Researcher: How does a helical binder grip a patch of beta strands where aromatic rings lie among threonines and glutamates? It has to cover greasy surface while accommodating the polar groups. The target is a ChsH2 C-terminal OB-fold domain-containing protein from Mycobacteriaceae, and the design is an 82-residue minibinder.

Target: MSALIAQDLFRVEGERAVLLGSRRTSVGVVKFPAERPELFDARPEIQRDIVPVELSTTGTLFTYTTQEFAPPLPYRGDRSPEHFQPYIVGYIELPEGLLVETLIVGVNAGDLRIGQPMRSTTTTVRFTDGQDYLTYAFTPA

Starting binder: GKKDEARREILKAYRELHEEISEENNNENLKILFRIMSFLQDGDFDGLEEALDILEKSSKSFSKKTRKALKKFIKAYRKYIQ

Folding the sequences together gives this model.
């Protein structure tokens, strides 16, 4: 596998992607992508309230659909209609109390069930520069 | 709080609506419903209203059960954004 598509979104641990989020310690809210306290608010008490957190690698399938258009960021690929292939995108509910938008791989859409267990994984996308990039995805657990 | 309860209610109604639309075997409506979730997560309520209007126009072909699920979702959504 070549490069990661976005270093600040996840890291690879074995066959799993570990998503990199943040938690607001005062209220316990977890977000992905991570909030960047040094970039968006000058108030020091808010900056100290936001801490990094690694997210669970398992969750449940909340919703999904098939897409025939270019995937959203961070998933970039060939935008030519002749080279675009359908893919599955969904939201995974993680134990930390958030929904994460992700590619879903390793399964046909007709075999997915709302609420089923899901685990993180990685997948490769080919960009127009001809390079393969490793990105996070989810698959049936 | 009350905002957390409203959020849980809209998410529950969304999931029920997904299951009902999926039983209608209509992939286009599932794509619209997915865009609604994306707009909800982004706080883009203008986009959500546009997508919801499209889904409502499609609802004339829905079963009674699916139309009821859609009305339940709309009610929960309206309460959430108040």
């Amino acid at each position: 596998m070549s490069a990661l598509i976005a270093q600040d979104l996840f890291r690879v641990e074995g066959e799993r992607a570990v998503l990199l989020g943040s938690r607001r310690t005062s209220v316990g809210v977890v977000k992905f992508p991570a909030e960047r306290p040094e970039l968006f608010d000058a108030r020091p008490e808010i900056q100290r309230d936001i801490v990094p957190v690694e997210l669970s690698t398992t969750g449940t399938l909340f919703t999904y659909t098939t897409q025939e258009f270019a995937p959203p960021l961070p998933y970039r690929g060939d935008r030519s209609p002749e080279h675009f292939q359908p893919y599955i995108v969904g939201y995974i509910e993680l134990p930390e109390g958030l929904l994460v938008e992700t590619l879903i791989v390793g399964v046909n859409a007709g075999d997915l069930r709302i609420g089923q267990p899901m685990r993180s994984t990685t997948t490769t996308v080919r960009f127009t520069d001809g390079q393969d990039y490793l990105t996070y995805a989810f698959t049936p657990a | 709080g009350k905002k957390d309860e409203a959020r849980r209610e809209i998410l529950k109604a969304y999931r029920e609506l997904h299951e009902e639309i999926s039983e209608e075997n209509n992939n286009e409506n599932l794509k619209i419903l997915f865009r609604i979730m994306s707009f909800l997560q982004d706080g883009d309520f203008d986009g959500l209203e546009e997508a919801l209007d499209i889904l409502e126009k499609s609802s004339k072909s829905f079963s009674k059960k699916t139309r009821k699920a859609l009305k339940k979702f709309i009610k929960a959504y309206r309460k959430y954004i108040q």

Modeller: Every structure and outcome here is computed, with no experimental confirmation. On the binder's first helix, Leu11, Tyr14 and Arg15 gather around target Phe62, His18 hydrogen-bonds to target Thr63, and Glu19 touches target Ile114. On its second, Phe34 lies across the strands, Met37, Ser38 and Gln41 meet target Tyr91, and Lys31 pairs with target Glu68.

Researcher: Suppose I claim that p.Tyr14Trp + p.Glu19Asp improves the binder. Do you agree?

Modeller: I disagree; it is predicted to bind worse. In the parent, the best design so far, Tyr14 rests on target Phe62 and Thr63, and Glu19 on target Ile114. The candidate has no reliable pose, so the bulkier ring, the shorter acid or both could be responsible.

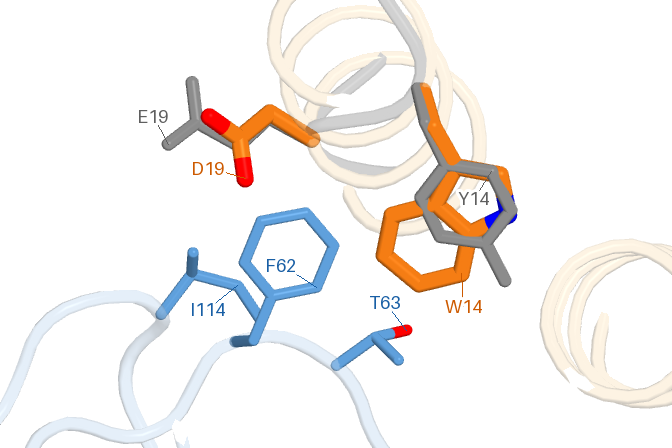
Edits p.Tyr14Trp + p.Glu19Asp laid onto the parent's pose, with old side chains gray, new ones orange, and target Phe62, Thr63 and Ile114 blue. In every panel, a dashed line is a polar contact in that particular model; some don't hold up in repeat predictions, and the text doesn't count them.

Researcher: Does p.Leu30Tyr + p.Lys31Arg bind less or more avidly than the parent?

Modeller: Far less avidly, in the prediction. Binder Leu30 only grazes target Thr65, while Lys31 forms a salt bridge with target Glu68. Arginine keeps that charge, which casts suspicion on the tyrosine, but no dependable pose emerges to confirm it.

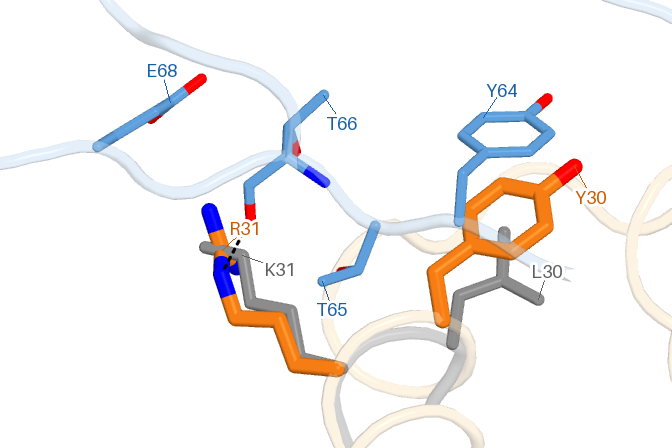
Edits p.Leu30Tyr + p.Lys31Arg near target Tyr64, Thr65 and Glu68.

Researcher: With p.Leu30Tyr alone, is binding increased, decreased or unchanged?

Modeller: Predicted binding is decreased, and the placement is uncertain. The tyrosine is therefore harmful by itself, perhaps because a rigid ring fits poorly where leucine just brushes the strand. The larger loss with both edits suggests that Arg31 adds a cost.

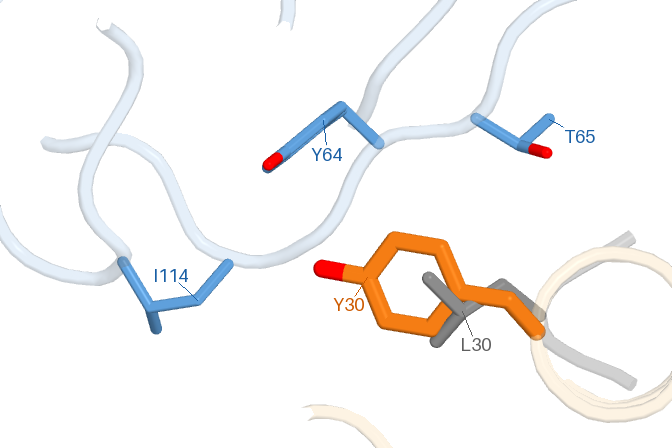
Edit p.Leu30Tyr near target Tyr64, Thr65 and Ile114.

Researcher: Would p.Glu19Arg + p.Lys31Leu + p.Met37Glu make the binder worse or better?

Modeller: Far worse, as modelled, with no settled pose. Binder Leu31 cannot form the salt bridge, and Glu37 puts a charge where methionine covers target Phe62, Tyr91 and Leu99. Either could hurt, as could the charge reversal beside target Ile114.

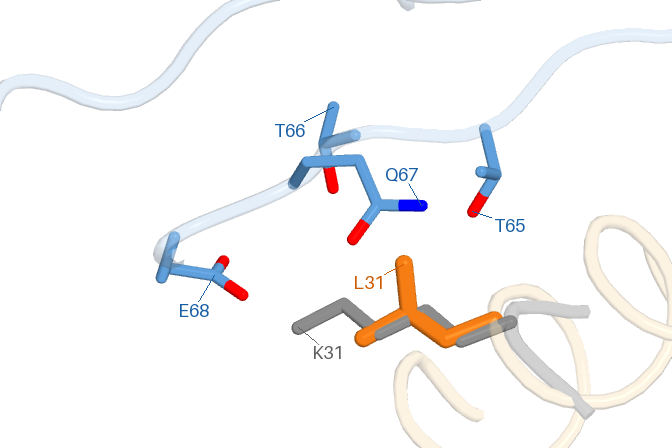
Edit p.Lys31Leu laid onto the parent's pose, near target Thr65, Gln67 and Glu68.

Researcher: Rank p.Leu11His + p.Phe34Trp against the parent.

Modeller: The parent is predicted to bind more strongly. Its Leu11 touches target Phe62, and its Phe34 spans target Thr63 to Thr65 and Val89 to Tyr91. Histidine may be too polar or tryptophan too large, but the candidate cannot be placed well enough to tell.

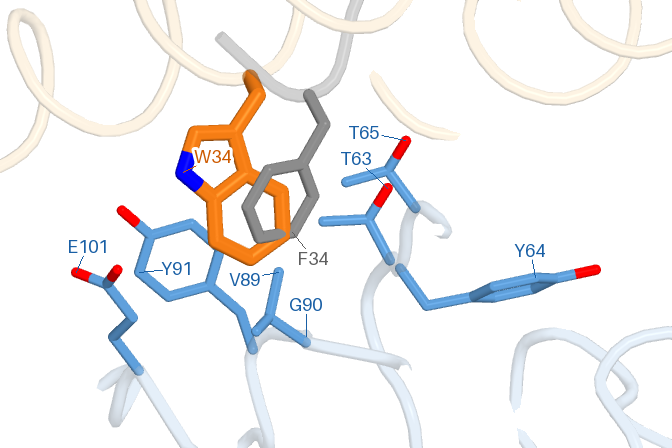
Edit p.Phe34Trp among target Thr63, Thr65, Val89 and Tyr91.

Researcher: Is p.Met37Ile positive, negative or null for affinity?

Modeller: Positive, by prediction, and it becomes the parent. Binder Ile37 touches target Phe62, Tyr91 and Leu99 just as methionine does. A less flexible, branched side chain may give up less freedom on binding, though the unchanged contacts don't establish that. Binder Arg15 also gains a salt bridge with target Glu93.

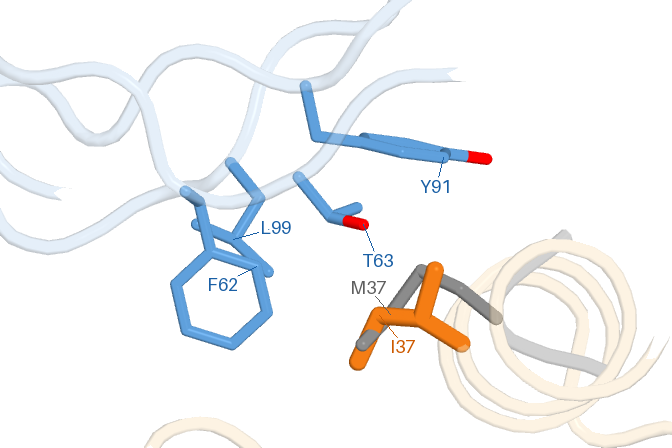
Edit p.Met37Ile beside target Phe62, Tyr91 and Leu99.

Researcher: Agree or disagree: p.Phe34Thr binds better than this parent.

Modeller: Disagree; predicted binding is far worse, and no credible pose remains. Binder Phe34 covers neighbouring strands, including target Gly90, whose lack of a side chain plausibly leaves room for a ring. Small, polar threonine probably cannot fill that space.

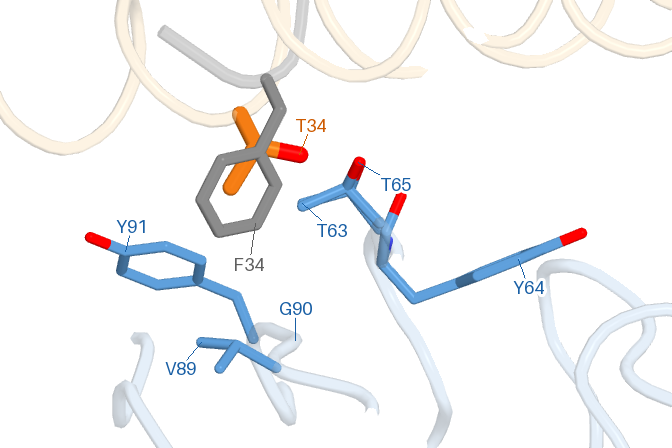
Edit p.Phe34Thr near target Tyr64, Val89, Gly90 and Tyr91.

Researcher: Would p.Gly1Ser + p.Tyr14Leu + p.Arg15Lys bind less or more avidly?

Modeller: Much less avidly, as computed, with the pose unresolved. Binder Gly1 has no lasting target contact. The likelier causes are removing the Tyr14 ring from target Phe62 and Thr63, or replacing Arg15, which reaches target Phe62, Ile114 and Glu93.

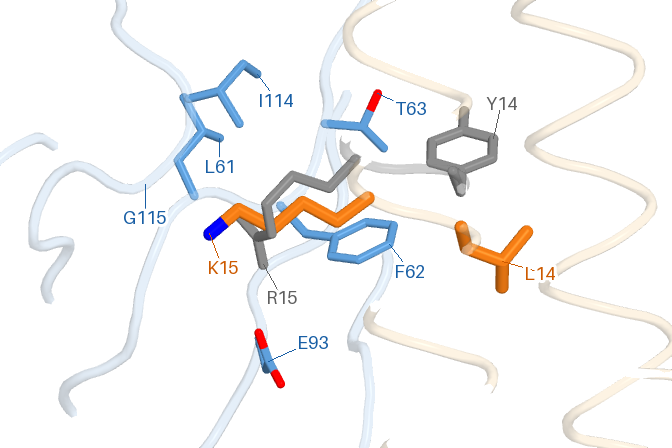
Edits p.Tyr14Leu + p.Arg15Lys near target Phe62, Thr63, Glu93 and Ile114.

Researcher: Classify the effect of p.Tyr14Phe + p.Arg15Ile + p.Ser38Tyr.

Modeller: Predicted binding is greatly decreased. The binder loses a hydroxyl at 14 and the charge that pairs with target Glu93, while a bulky ring replaces the serine hydrogen-bonded to target Tyr91. There is no trustworthy pose, and no edit can be singled out.

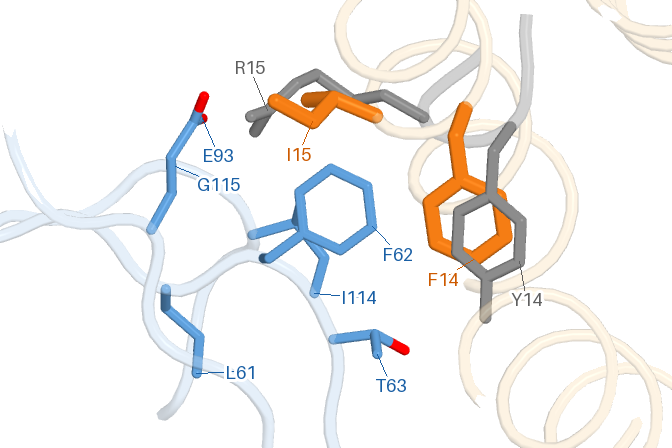
Edits p.Tyr14Phe + p.Arg15Ile near target Phe62, Thr63, Glu93 and Ile114.

Researcher: Hypothetically, is the binder better or worse with p.Phe34Met?

Modeller: It is expected to be far worse, and its position becomes uncertain. Methionine is hydrophobic, so greasiness alone seems insufficient. Taken with threonine and, less directly, tryptophan, this suggests that the surface around target Gly90 suits phenylalanine's size and flatness.

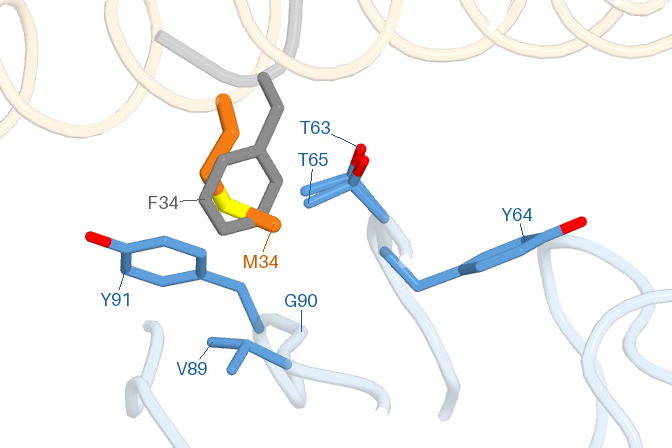
Edit p.Phe34Met near target Tyr64, Val89, Gly90 and Tyr91.

Researcher: Which binds more strongly, p.Arg15Lys + p.His18Ser + p.Ser38Arg or the parent?

Modeller: The candidate is predicted to be stronger, and all three edits carry forward. Binder Lys15 still touches target Phe62 and Ile114 but lacks the bridge to Glu93. Binder Ser18 keeps the hydrogen bond to target Thr63 without histidine's packing. At 38, the hydrogen bond to target Tyr91 gives way to arginine lying against that residue and pairing with target Glu101.

Elsewhere, binder Ser22 gains a hydrogen bond to target Tyr64, binder Leu30 settles against the same tyrosine, and binder Glu19 regains target Ile114. Binder Ile37 and Gln41 lose their packing on target Leu99. The benefit may come from the new ion pair, this reseating or both.

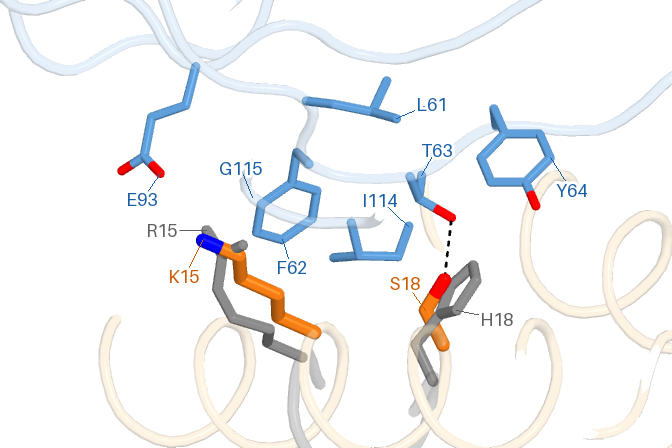
Edits p.Arg15Lys + p.His18Ser near target Phe62, Thr63, Tyr64, Glu93 and Ile114.

Researcher: Rate p.Asn29Ala + p.Leu30Tyr + p.Ile37Leu for affinity.

Modeller: Strongly negative in the prediction, without a convincing pose. Binder Asn29 makes no steady contact, Leu30 now leans on target Tyr64, and Ile37 on target Phe62 and Tyr91. Tyr30 is already suspect, and leucine's different branching at 37 may add to the loss.

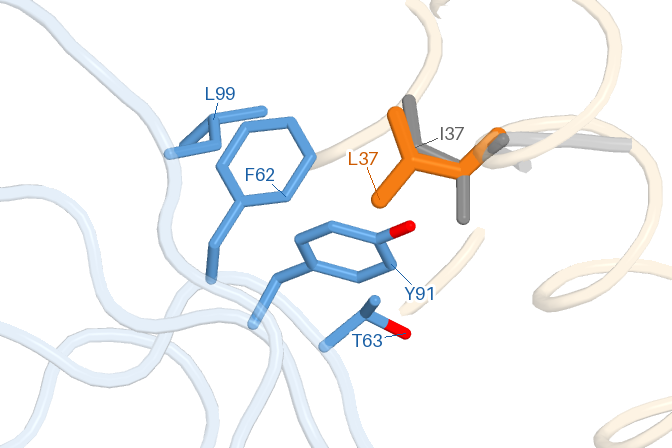
Edit p.Ile37Leu laid onto the parent's pose, near target Phe62, Tyr91 and Leu99.

Researcher: Say I claim that p.Leu11Ile + p.Leu30Phe beats the parent.

Modeller: I disagree; modelled binding is far worse, and the pose is unclear. The binder's leucines at 11 and 30 meet target Phe62 and Tyr64 respectively. Another ring faring badly at 30 fits a problem of shape, though the edit at 11 could also contribute.

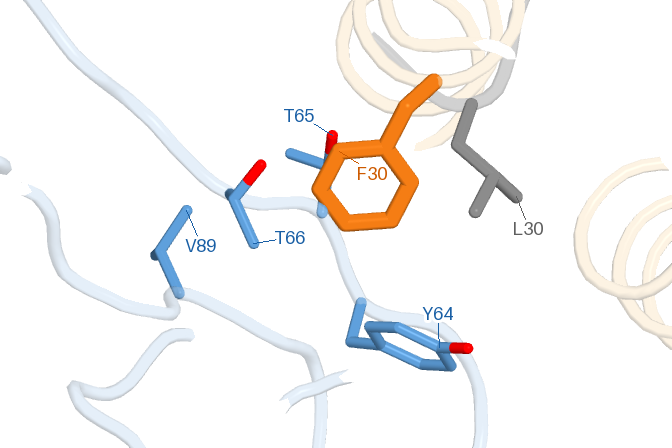
Edit p.Leu30Phe laid onto the parent's pose, near target Tyr64, Thr65 and Val89.

Researcher: Does p.Lys15Arg + p.Arg38Tyr bind more avidly or less?

Modeller: Far less avidly, by prediction. Binder Arg15 recovers the bridge to target Glu93 but gives up lysine's packing on Phe62 and Ile114. Binder Tyr38 only skims target Tyr91 and Glu101, with no charge to pair. The recovered bridge apparently cannot offset these losses, even with binder Ile37 touching target Leu99 again.

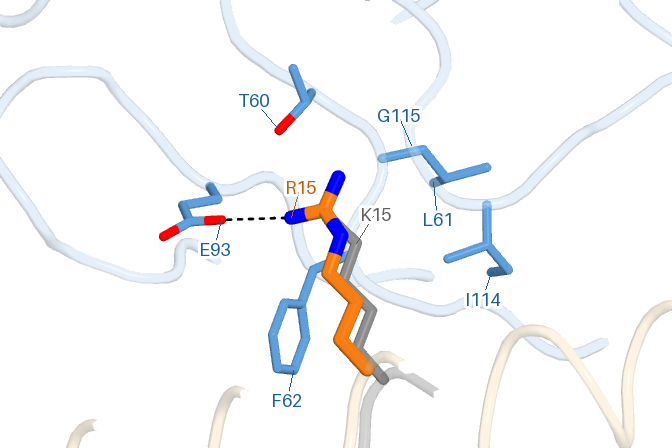
Edit p.Lys15Arg near target Phe62, Glu93 and Ile114.

Researcher: Does p.Arg38Lys + p.Gln41Val leave binding increased, decreased or unchanged?

Modeller: Increased, as computed, making this the parent. Binder Lys38 keeps the bridge to target Glu101 but leaves target Tyr91, while binder Val41 sits against that tyrosine, which glutamine hardly reaches. Binder Phe34 loses its contact with target Glu101. Dividing charge pairing and packing between two residues may help, though neither edit is isolated.

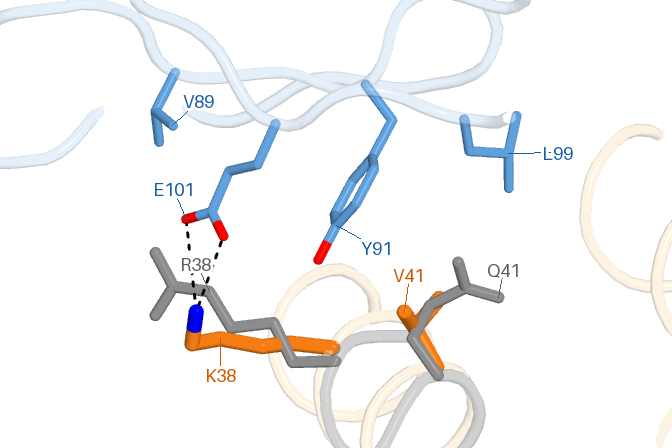
Edits p.Arg38Lys + p.Gln41Val near target Tyr91, Leu99 and Glu101.

Researcher: Would p.Ile37Leu + p.Lys38Arg make it better or worse?

Modeller: Far worse, in the prediction, with no reliable placement. The parent's Ile37 fits against target Phe62, Thr63 and Tyr91, and its Lys38 pairs with target Glu101. Arginine makes that pair in an earlier parent, so leucine is the likelier cause, unless arginine fits poorly beside binder Val41.

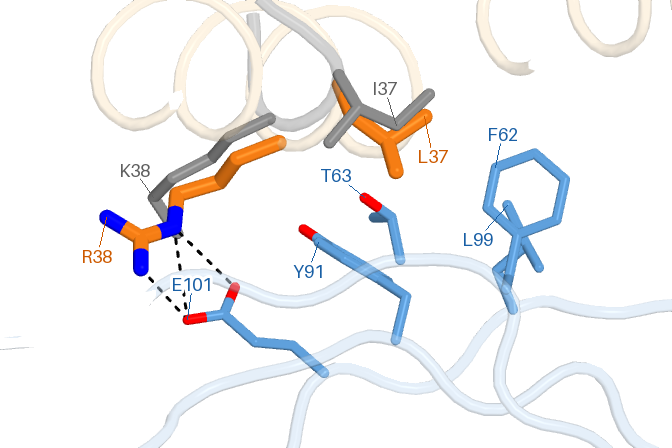
Edits p.Ile37Leu + p.Lys38Arg near target Phe62, Thr63, Tyr91 and Glu101.

Researcher: Which design is best overall?

Modeller: The one carrying p.Arg15Lys + p.His18Ser + p.Met37Ile + p.Ser38Lys + p.Gln41Val. It is predicted to bind far better than the start, with a confidently modelled interface.

Final binder: GKKDEARREILKAYKELSEEISEENNNENLKILFRIIKFLVDGDFDGLEEALDILEKSSKSFSKKTRKALKKFIKAYRKYIQ

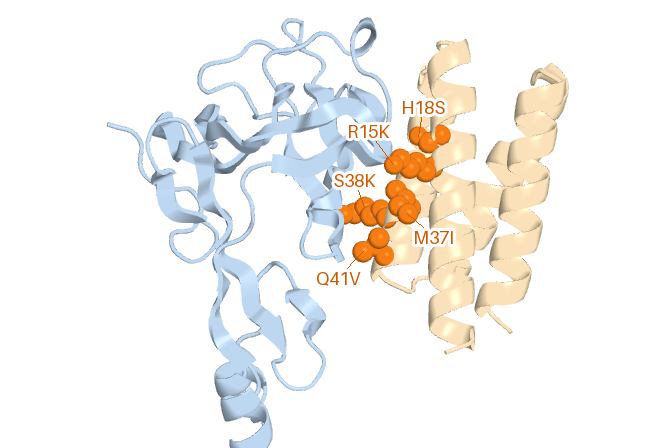
The final complex, with the target pale blue, the binder pale orange and side chains that differ from the start as orange spheres.

Researcher: What does this target want from a binder?

Modeller: The predictions favor a closely shaped hydrophobic centre: binder Phe34 across the strands at target Gly90, and Ile37 against target Phe62 and Tyr91. Single edits support both, along with leucine over tyrosine at binder position 30.

With less certainty, they favor binder Leu11, Tyr14 and Lys15 around target Phe62, and a small hydrophobic residue at 41 against target Tyr91. The favored polar contacts are binder serines at 18 and 22 hydrogen-bonding to target Thr63 and Tyr64, a backbone hydrogen bond between binder Lys31 and target Thr65, and a positive charge at 38 facing target Glu101.

They disfavor replacing binder Phe34 or putting a ring at 30. Judging only from combined edits, they also argue against replacing Tyr14, against leucine or glutamate at 37, and against tyrosine at 38.